Interviewer: The target is a bacterial YhcG N-terminal domain-containing protein.

Target sequence: MDKKLIVRSPLYQELIEAIGRILIEGRSKALQAVNMALVRTNWEIGRYIVEYEQKGNERAEYGAELLNRLSHDLTIAYGKGFSRSNIIYIRKFYLCFPKSETVSPLLSWSHYFEILKADNELEINFYAKQCEQENWSID

Starting minibinder: DEEYKRILKKFMDLLAEEDFGNEEEAKELYSLAQQLEALQPKSDSPAAKIVRRLIREVAEALAKALSQ

This is the structural model for those sequences.
Amino acid sequence: MDKKLIVRSPLYQELIEAIGRILIEGRSKALQAVNMALVRTNWEIGRYIVEYEQKGNERAEYGAELLNRLSHDLTIAYGKGFSRSNIIYIRKFYLCFPKSETVSPLLSWSHYFEILKADNELEINFYAKQCEQENWSID
Amino acid sequence: DEEYKRILKKFMDLLAEEDFGNEEEAKELYSLAQQLEALQPKSDSPAAKIVRRLIREVAEALAKALSQ
């Protein structure tokens, strides 16, 4: 003796689930586009930092002092998103992904910030690929 | 000019916090982006170009999301 689930037909349940997926996908794609814009901006900032360091001669500002000055100046100009820690990882981001096409369109800056804490580029690239393949809300 | 900088700082802070997942936050970020597009500076510096691209892309994404 079983208890039938006769309240909703299978076709109706499929309709409700399909509508739900469409609504979630629409919002998710828009947020993904905002995340991608921020990530690409940070990549470009990292490129400019690294290129500035590479164009310097032996008299150019070095690592820690440059990053401290950039953090101060960029925070004044553009707000709190330019902490010294964030600038360190913005710079490392470009070093690890020097070709813009290798930057995932699916990952937020927060994802990259955590991935970049890994000790070597092989781990970083592996984690970025795994995170991308998990393609559903990875918070 | 000072109005642009003030609004830009608010816009960048919201992006850095990545706190635009709910409708109210997304509307605020969109409103700031629209104001920034209206106030566009004429600078051609690399920094200004990067920022203008960011503003445009965010505005386009949010217009699409919020129109639904």
């Amino acid at each position: 003796m079983d208890k039938k689930l006769i309240v909703r037909s299978p076709l109706y349940q499929e309709l409700i689930e399909a509508i739900g997926r469409i609504l979630i996908e629409g919002r998710s794609k828009a947020l993904q586009a905002v995340n991608m814009a921020l990530v690409r901006t940070n990549w470009e900032i990292g490129r400019y930092i690294v290129e500035y360091e590479q164009k310097g001669n032996e008299r150019a500002e070095y690592g820690a002092e440059l990053l401290n000055r950039l953090s101060h100046d960029l925070t004044i100009a553009y707000g709190k998103g330019f902490s010294r820690s964030n600038i360190i990882y913005i710079r490392k981001f470009y070093l690890c992904f020097p070709k813009s096409e290798t930057v995932s369109p699916l990952l937020s800056w927060s994802h990259y910030f955590e991935i970049l804490k890994a000790d070597n580029e092989l781990e970083i690239n592996f984690y970025a690929k795994q995170c991308e393949q998990e393609n559903w809300s990875i918070d | 000019d000072e109005e642009y900088k003030r609004i830009l700082k608010k816009f960048m802070d919201l992006l850095a916090e990545e706190d635009f997942g709910n409708e109210e936050e997304a509307k605020e970020l969109y409103s700031l982006a629209q104001q920034l597009e209206a106030l566009q500076p004429k600078s051609d510096s690399p920094a200004a170009k990067i920022v203008r691209r960011l503003i445009r892309e965010v505005a386009e994404a949010l217009a699409k999301a919020l129109s639904q």

Designer: All structures and binding outcomes here are computed predictions, not measurements.

Interviewer: The binder's Asp13 rests against target Lys80 and hydrogen-bonds to its backbone. Is Asp13Tyr predicted to hurt binding?

Designer: Yes, it hurts. Tyrosine still touches Lys80, but the hydrogen bond goes, as does binder Glu17's salt bridge to that lysine. The ring probably compensates poorly for those polar contacts.

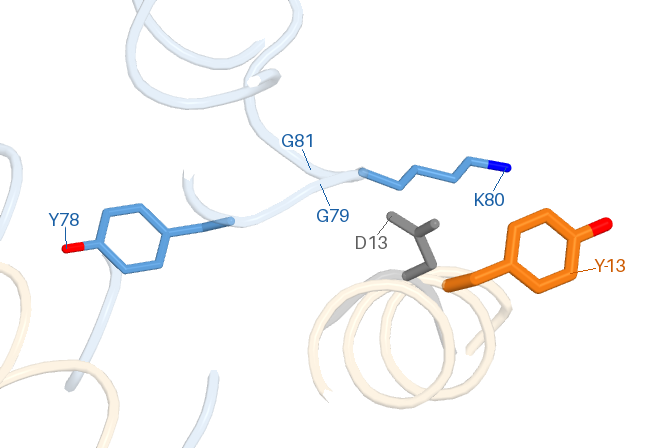
Asp13Tyr beside target Tyr78, Gly79, Lys80 and Gly81, with the old side chain gray, the new one orange and target residues blue. These views use one predicted model apiece and draw its polar contacts as dashes; the text goes by what most predictions agree on, which may be fewer bonds.

Interviewer: Binder Glu23 grazes target Arg27. With Glu23Lys, is the modelled binder less sticky?

Designer: Yes, far less. Lysine finds no lasting contact, and binder Glu17 loses target Lys80. Reversing the charge near an arginine plausibly turns attraction into repulsion.

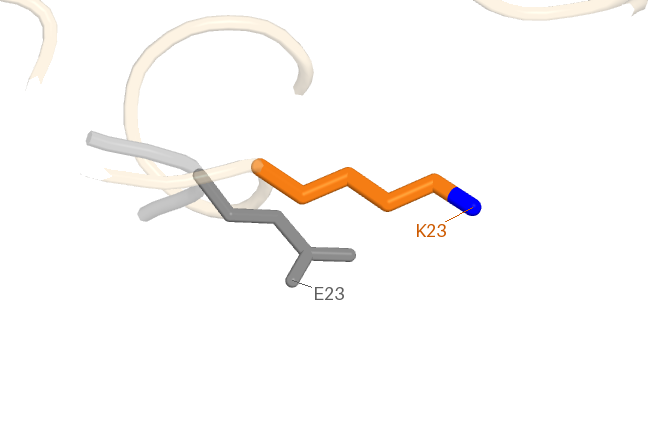
Glu23Lys, with no target residue near enough to draw.

Interviewer: Binder Leu54 lies against target Ala37 and Thr41. Would Leu54Asn be expected to loosen the grip?

Designer: Yes, drastically. The model cannot place this variant reliably, so there are no new contacts to interpret. I suspect this patch needs a hydrophobic side chain, since burying a polar amide is costly.

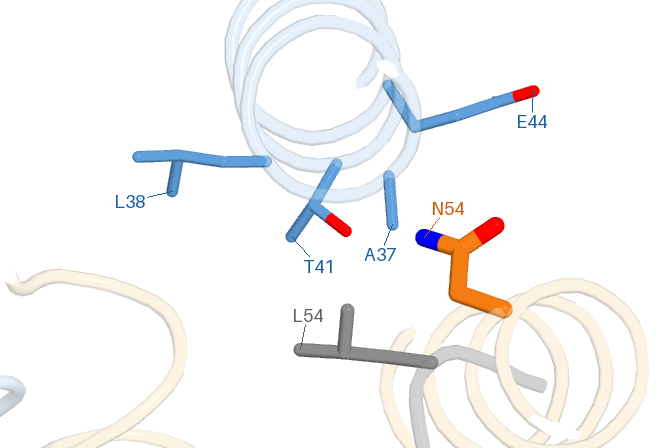
Leu54Asn with target Ala37, Leu38, Thr41 and Glu44.

Interviewer: Binder Ala16 just brushes target Gly81. Does Ala16Gly harm predicted binding?

Designer: It does. Glycine keeps no steady contact, while binder Met12 loses target Tyr78 and binder Glu17 loses target Lys80. Glycine's flexibility may unsettle this end of the first helix.

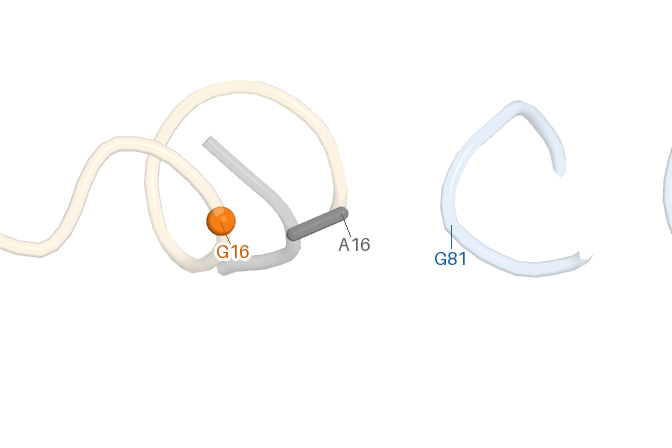
Ala16Gly beside target Gly81.

Interviewer: Back to binder Glu23, at the edge of target Arg27. Does Glu23Gln make the binder less sticky in the model?

Designer: Yes, less sticky. Glutamine holds no contact either. Removing the charge costs less than reversing it, which suggests that a negative charge is useful here.

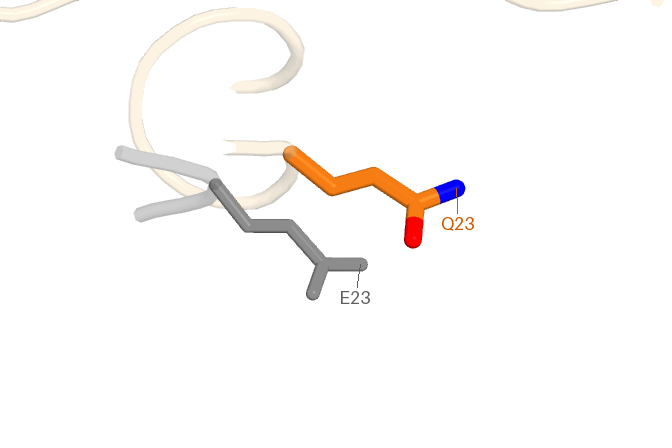
Glu23Gln, with no target residue within drawing range.

Interviewer: Binder Arg6 has no stable contact with the target. Would Arg6Lys weaken the predicted grip?

Designer: Yes, it loosens. Lysine also stays clear of the target, and binder Glu17 no longer nestles against target Lys80. The contacts don't really explain this result.

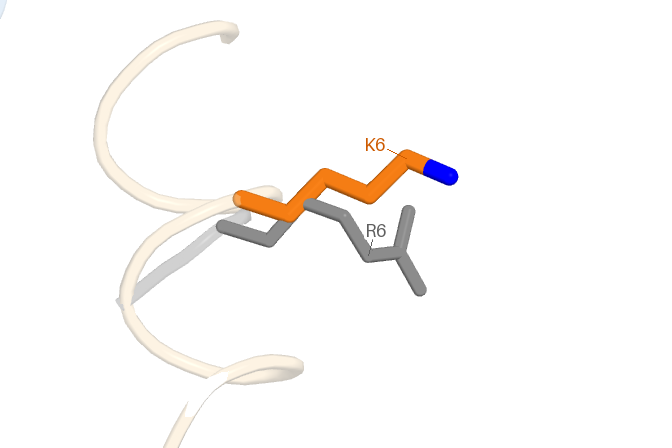
Arg6Lys, with no target residue close enough to show.

Interviewer: Binder Lys9 hydrogen-bonds to the backbone of target Ile76 and leans on Gly79. Is Lys9Asn expected to hurt binding?

Designer: Yes. Asparagine only skims target Gly79 and Lys80, probably because it lacks lysine's reach. Binder Lys5 takes over the Ile76 bond, but binder Met12 loses target Tyr78 and Phe82, and binder Asp13 trades its backbone bond to Lys80 for a salt bridge.

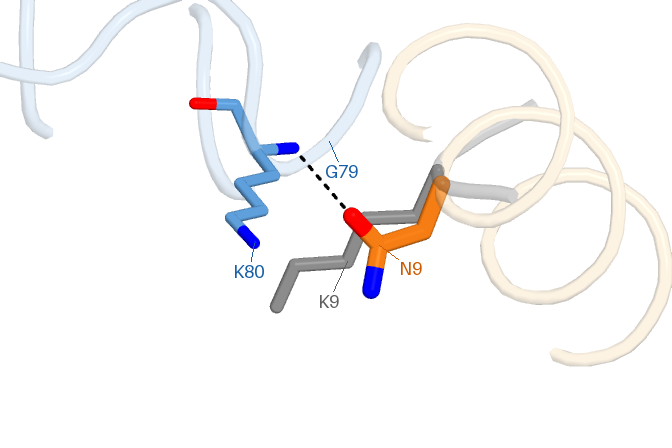
Lys9Asn near target Gly79 and Lys80, with the old binder laid onto the new pose.

Interviewer: Phe20, in a binder loop, sits on target Leu31 and Val34. With Phe20Leu, does predicted stickiness drop?

Designer: Yes, it drops. Leucine touches the same residues, so the contacts give no clear reason. A flat ring may cover this surface better than a branched chain.

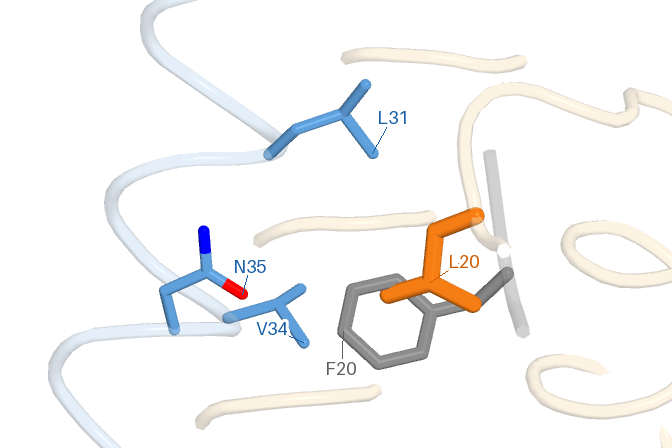
Phe20Leu with target Leu31, Val34 and Asn35.

Interviewer: Binder Leu8 presses against target Tyr78. Would Leu8Met lose grip in the model?

Designer: Yes, the grip loosens. Methionine still meets Tyr78, but binder Ile50 loses target Tyr48 and binder Glu17 slips off target Lys80. The more flexible chain may seat the binder less precisely. The starting design remains the baseline.

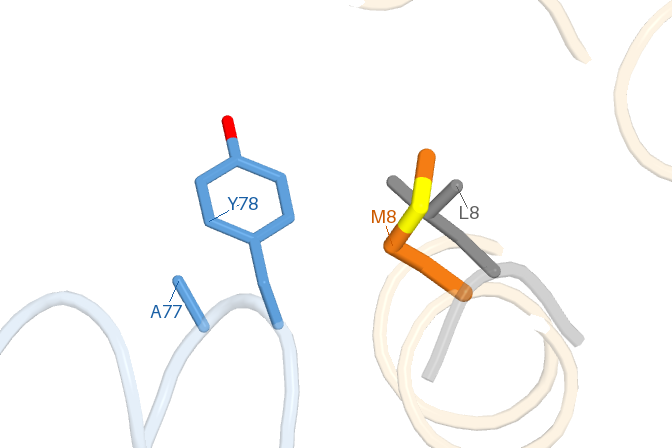
Leu8Met beside target Ala77 and Tyr78.

Interviewer: Ala65, in the binder's third helix, hardly reaches target Ala30. Does Ala65Tyr hurt predicted binding?

Designer: No, it helps, and this variant becomes the baseline. Tyrosine lies across target Arg27, Ala30 and Leu31 and hydrogen-bonds to Arg27, whose backbone also gains a bond from binder Gln68. Elsewhere, binder Leu15 meets target Leu38. The ring likely covers surface that alanine leaves exposed.

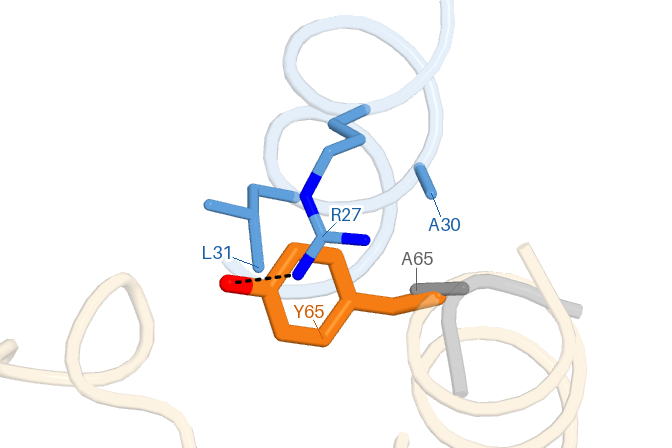
Ala65Tyr with target Arg27, Ala30 and Leu31.

Interviewer: Binder Ala61 rests on target Ala33. With Ala61Gly added, is the binder predicted to be less sticky?

Designer: No, stickier, so it joins Ala65Tyr in the baseline. Glycine only grazes target Ala30 and Val34, but binder Val58 now settles onto Val34. Removing the methyl group may let the helices sit closer.

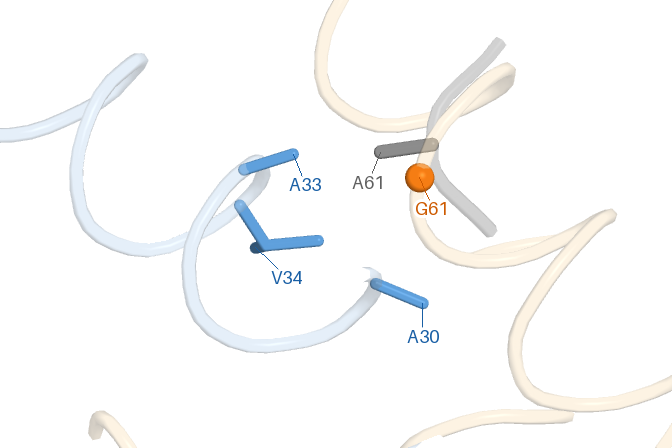
Ala61Gly near target Ala30, Ala33 and Val34.

Interviewer: Glu18, in the binder's loop, touches target Leu38 and Ser110, hydrogen-bonding to the serine's side chain and backbone. Would Glu18Phe loosen the modelled grip?

Designer: Yes, greatly. Phenylalanine lies against target Leu31 instead, and binder Glu23 loses a salt bridge it makes with target Arg27 in the baseline. The ring cannot replace the bonds to Ser110, which probably anchor the loop.

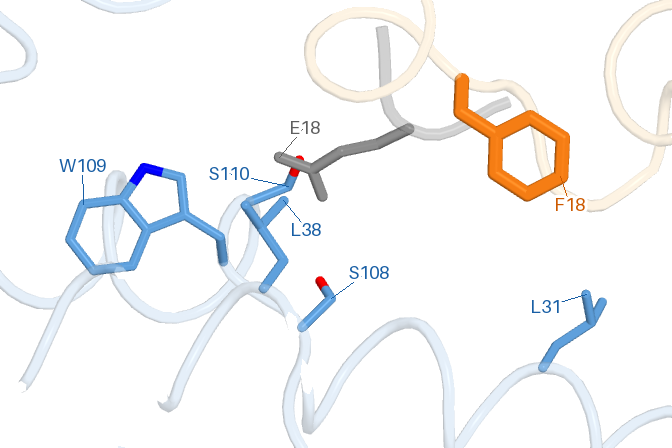
Glu18Phe with target Leu31, Leu38, Ser108, Trp109 and Ser110.

Interviewer: In this baseline, binder Phe20 contacts target Val34. Is Phe20Met predicted to damage binding?

Designer: Yes, severely. Methionine reaches target Leu31 as well as Val34, but binder Lys9 loses its bond to target Ile76, and binder Glu18 fits less snugly against target Ser110. Together with the leucine variant, that suggests an aromatic ring helps position the loop.

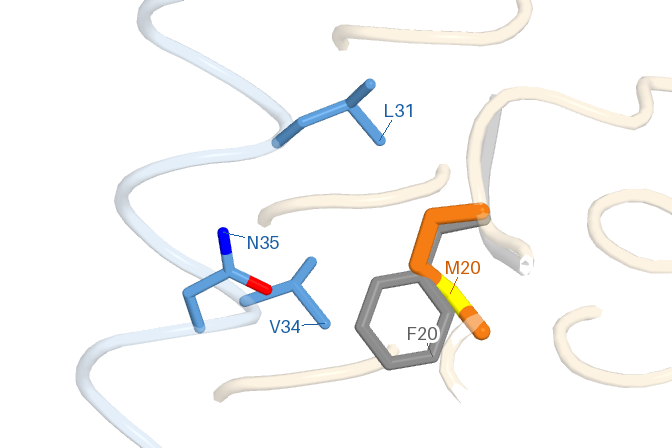
Phe20Met with target Leu31, Val34 and Asn35.

Interviewer: Now take Phe20Tyr with Glu25Val. Binder Phe20 lies on target Val34, while binder Glu25 has no lasting target contact. Is this variant less sticky in the model?

Designer: No, stickier, and both substitutions enter the baseline. Tyrosine keeps Val34 and also contacts target Asn35, forming a hydrogen bond with it. Valine stays off the target. Keeping the ring while adding a hydroxyl is a plausible explanation, but neither substitution is tested alone, so neither can take the credit.

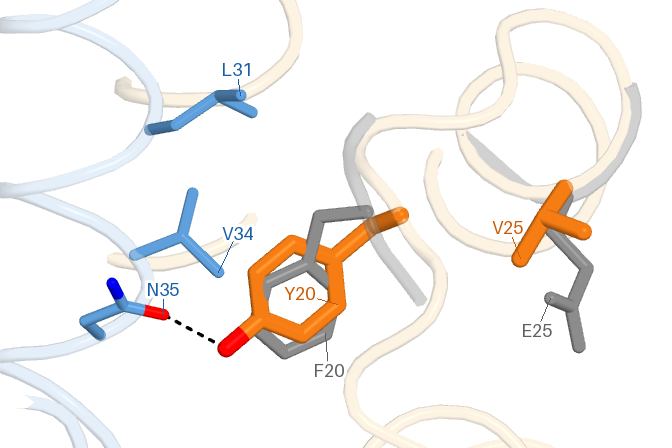
Phe20Tyr, from the variant that also carries Glu25Val, with target Leu31, Val34 and Asn35.

Interviewer: Binder Tyr65 hydrogen-bonds to target Arg27 and lies against it and Leu31. Would Tyr65Lys be expected to lose grip?

Designer: Yes, it loosens, so tyrosine stays. Lysine touches target Ala30 and Leu31 but lets go of Arg27, and binder Gln68 no longer rests against that arginine. A positive charge is probably a poor neighbor for it.

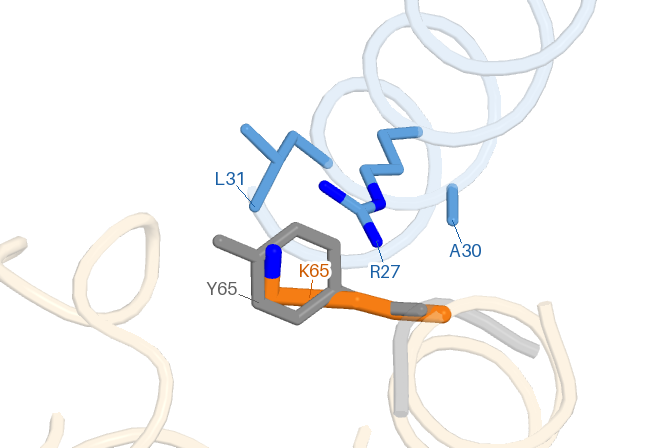
Tyr65Lys with target Arg27, Ala30 and Leu31.

Interviewer: Binder Asp13 contacts target Lys80 and bonds to its backbone, while binder Val51 now only brushes target Tyr78. Do Asp13Thr and Val51Ile together hurt predicted binding?

Designer: No, it is essentially unchanged, and the baseline stays. Threonine loses the hydrogen bond and merely skims target Tyr78, Gly79 and Lys80, whereas isoleucine sits more fully on Tyr78. Binder Tyr65 also gains a backbone bond to target Arg27. Gains may offset the loss, but the substitutions' effects cannot be separated.

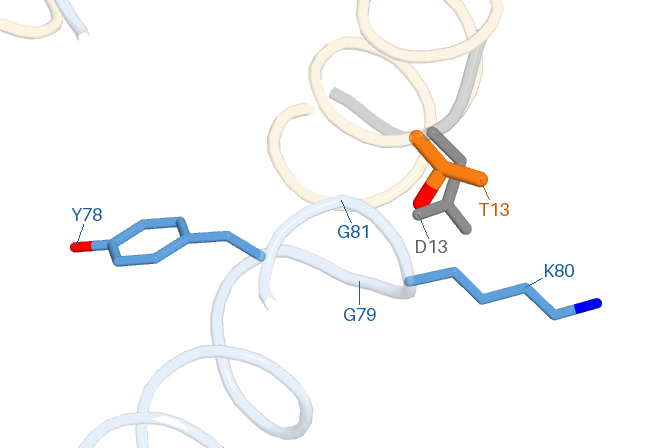
Asp13Thr, from the variant that also carries Val51Ile, with target Tyr78, Gly79, Lys80 and Gly81.

Interviewer: Which design comes out best overall?

Designer: The one carrying Phe20Tyr, Glu25Val, Ala61Gly and Ala65Tyr. Its predicted binding is far better than the starting design's, and its interface is modelled with confidence.

Final sequence: DEEYKRILKKFMDLLAEEDYGNEEVAKELYSLAQQLEALQPKSDSPAAKIVRRLIREVAEGLAKYLSQ

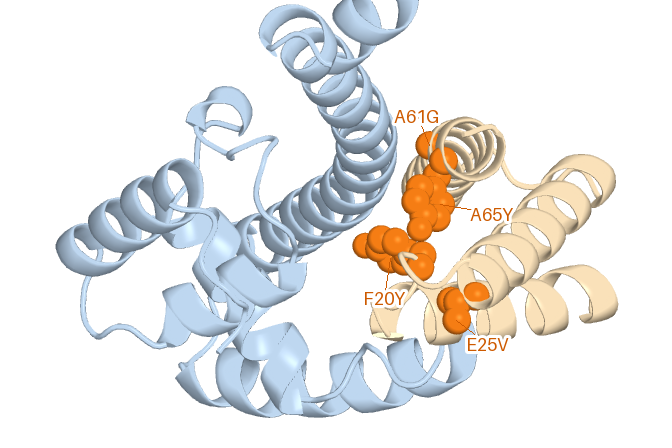
The whole final complex, with the target pale blue, the binder pale orange and side chains that differ from the start as orange spheres.

Interviewer: What does this target want from a binder?

Designer: The predictions favor a largely hydrophobic face held in place by specific polar contacts. On the binder's first helix, Leu8 and Met12 cover target Tyr78, Met12 also meets Phe82, and Leu15 meets Leu38. Beside them, the binder's long Lys9 and short, acidic Asp13 bond to the backbone of target Ile76 and Lys80, respectively.

In the binder's loop, they favor glutamate at 18 for target Ser110 and an aromatic ring at 20 over target Val34, with tyrosine also reaching Asn35. Just beyond, binder position 23 does best with a negative charge near target Arg27.

On the binder's third helix, Pro46 and Ile50 meet target Tyr48, Arg53 pairs with target Glu44, Leu54 covers target Ala37 and Thr41, and Val58 and Leu62 flank target Val34. Tiny glycine suits binder position 61, while tyrosine at 65 engages target Arg27 alongside binder Gln68.

The predictions argue most strongly against asparagine at binder position 54, phenylalanine at 18, methionine at 20 and lysine at 23. They also disfavor lysine at 65, glycine at 16, tyrosine at 13 and a shorter side chain at 9, and even conservative swaps at 6 and 8 carry a predicted cost.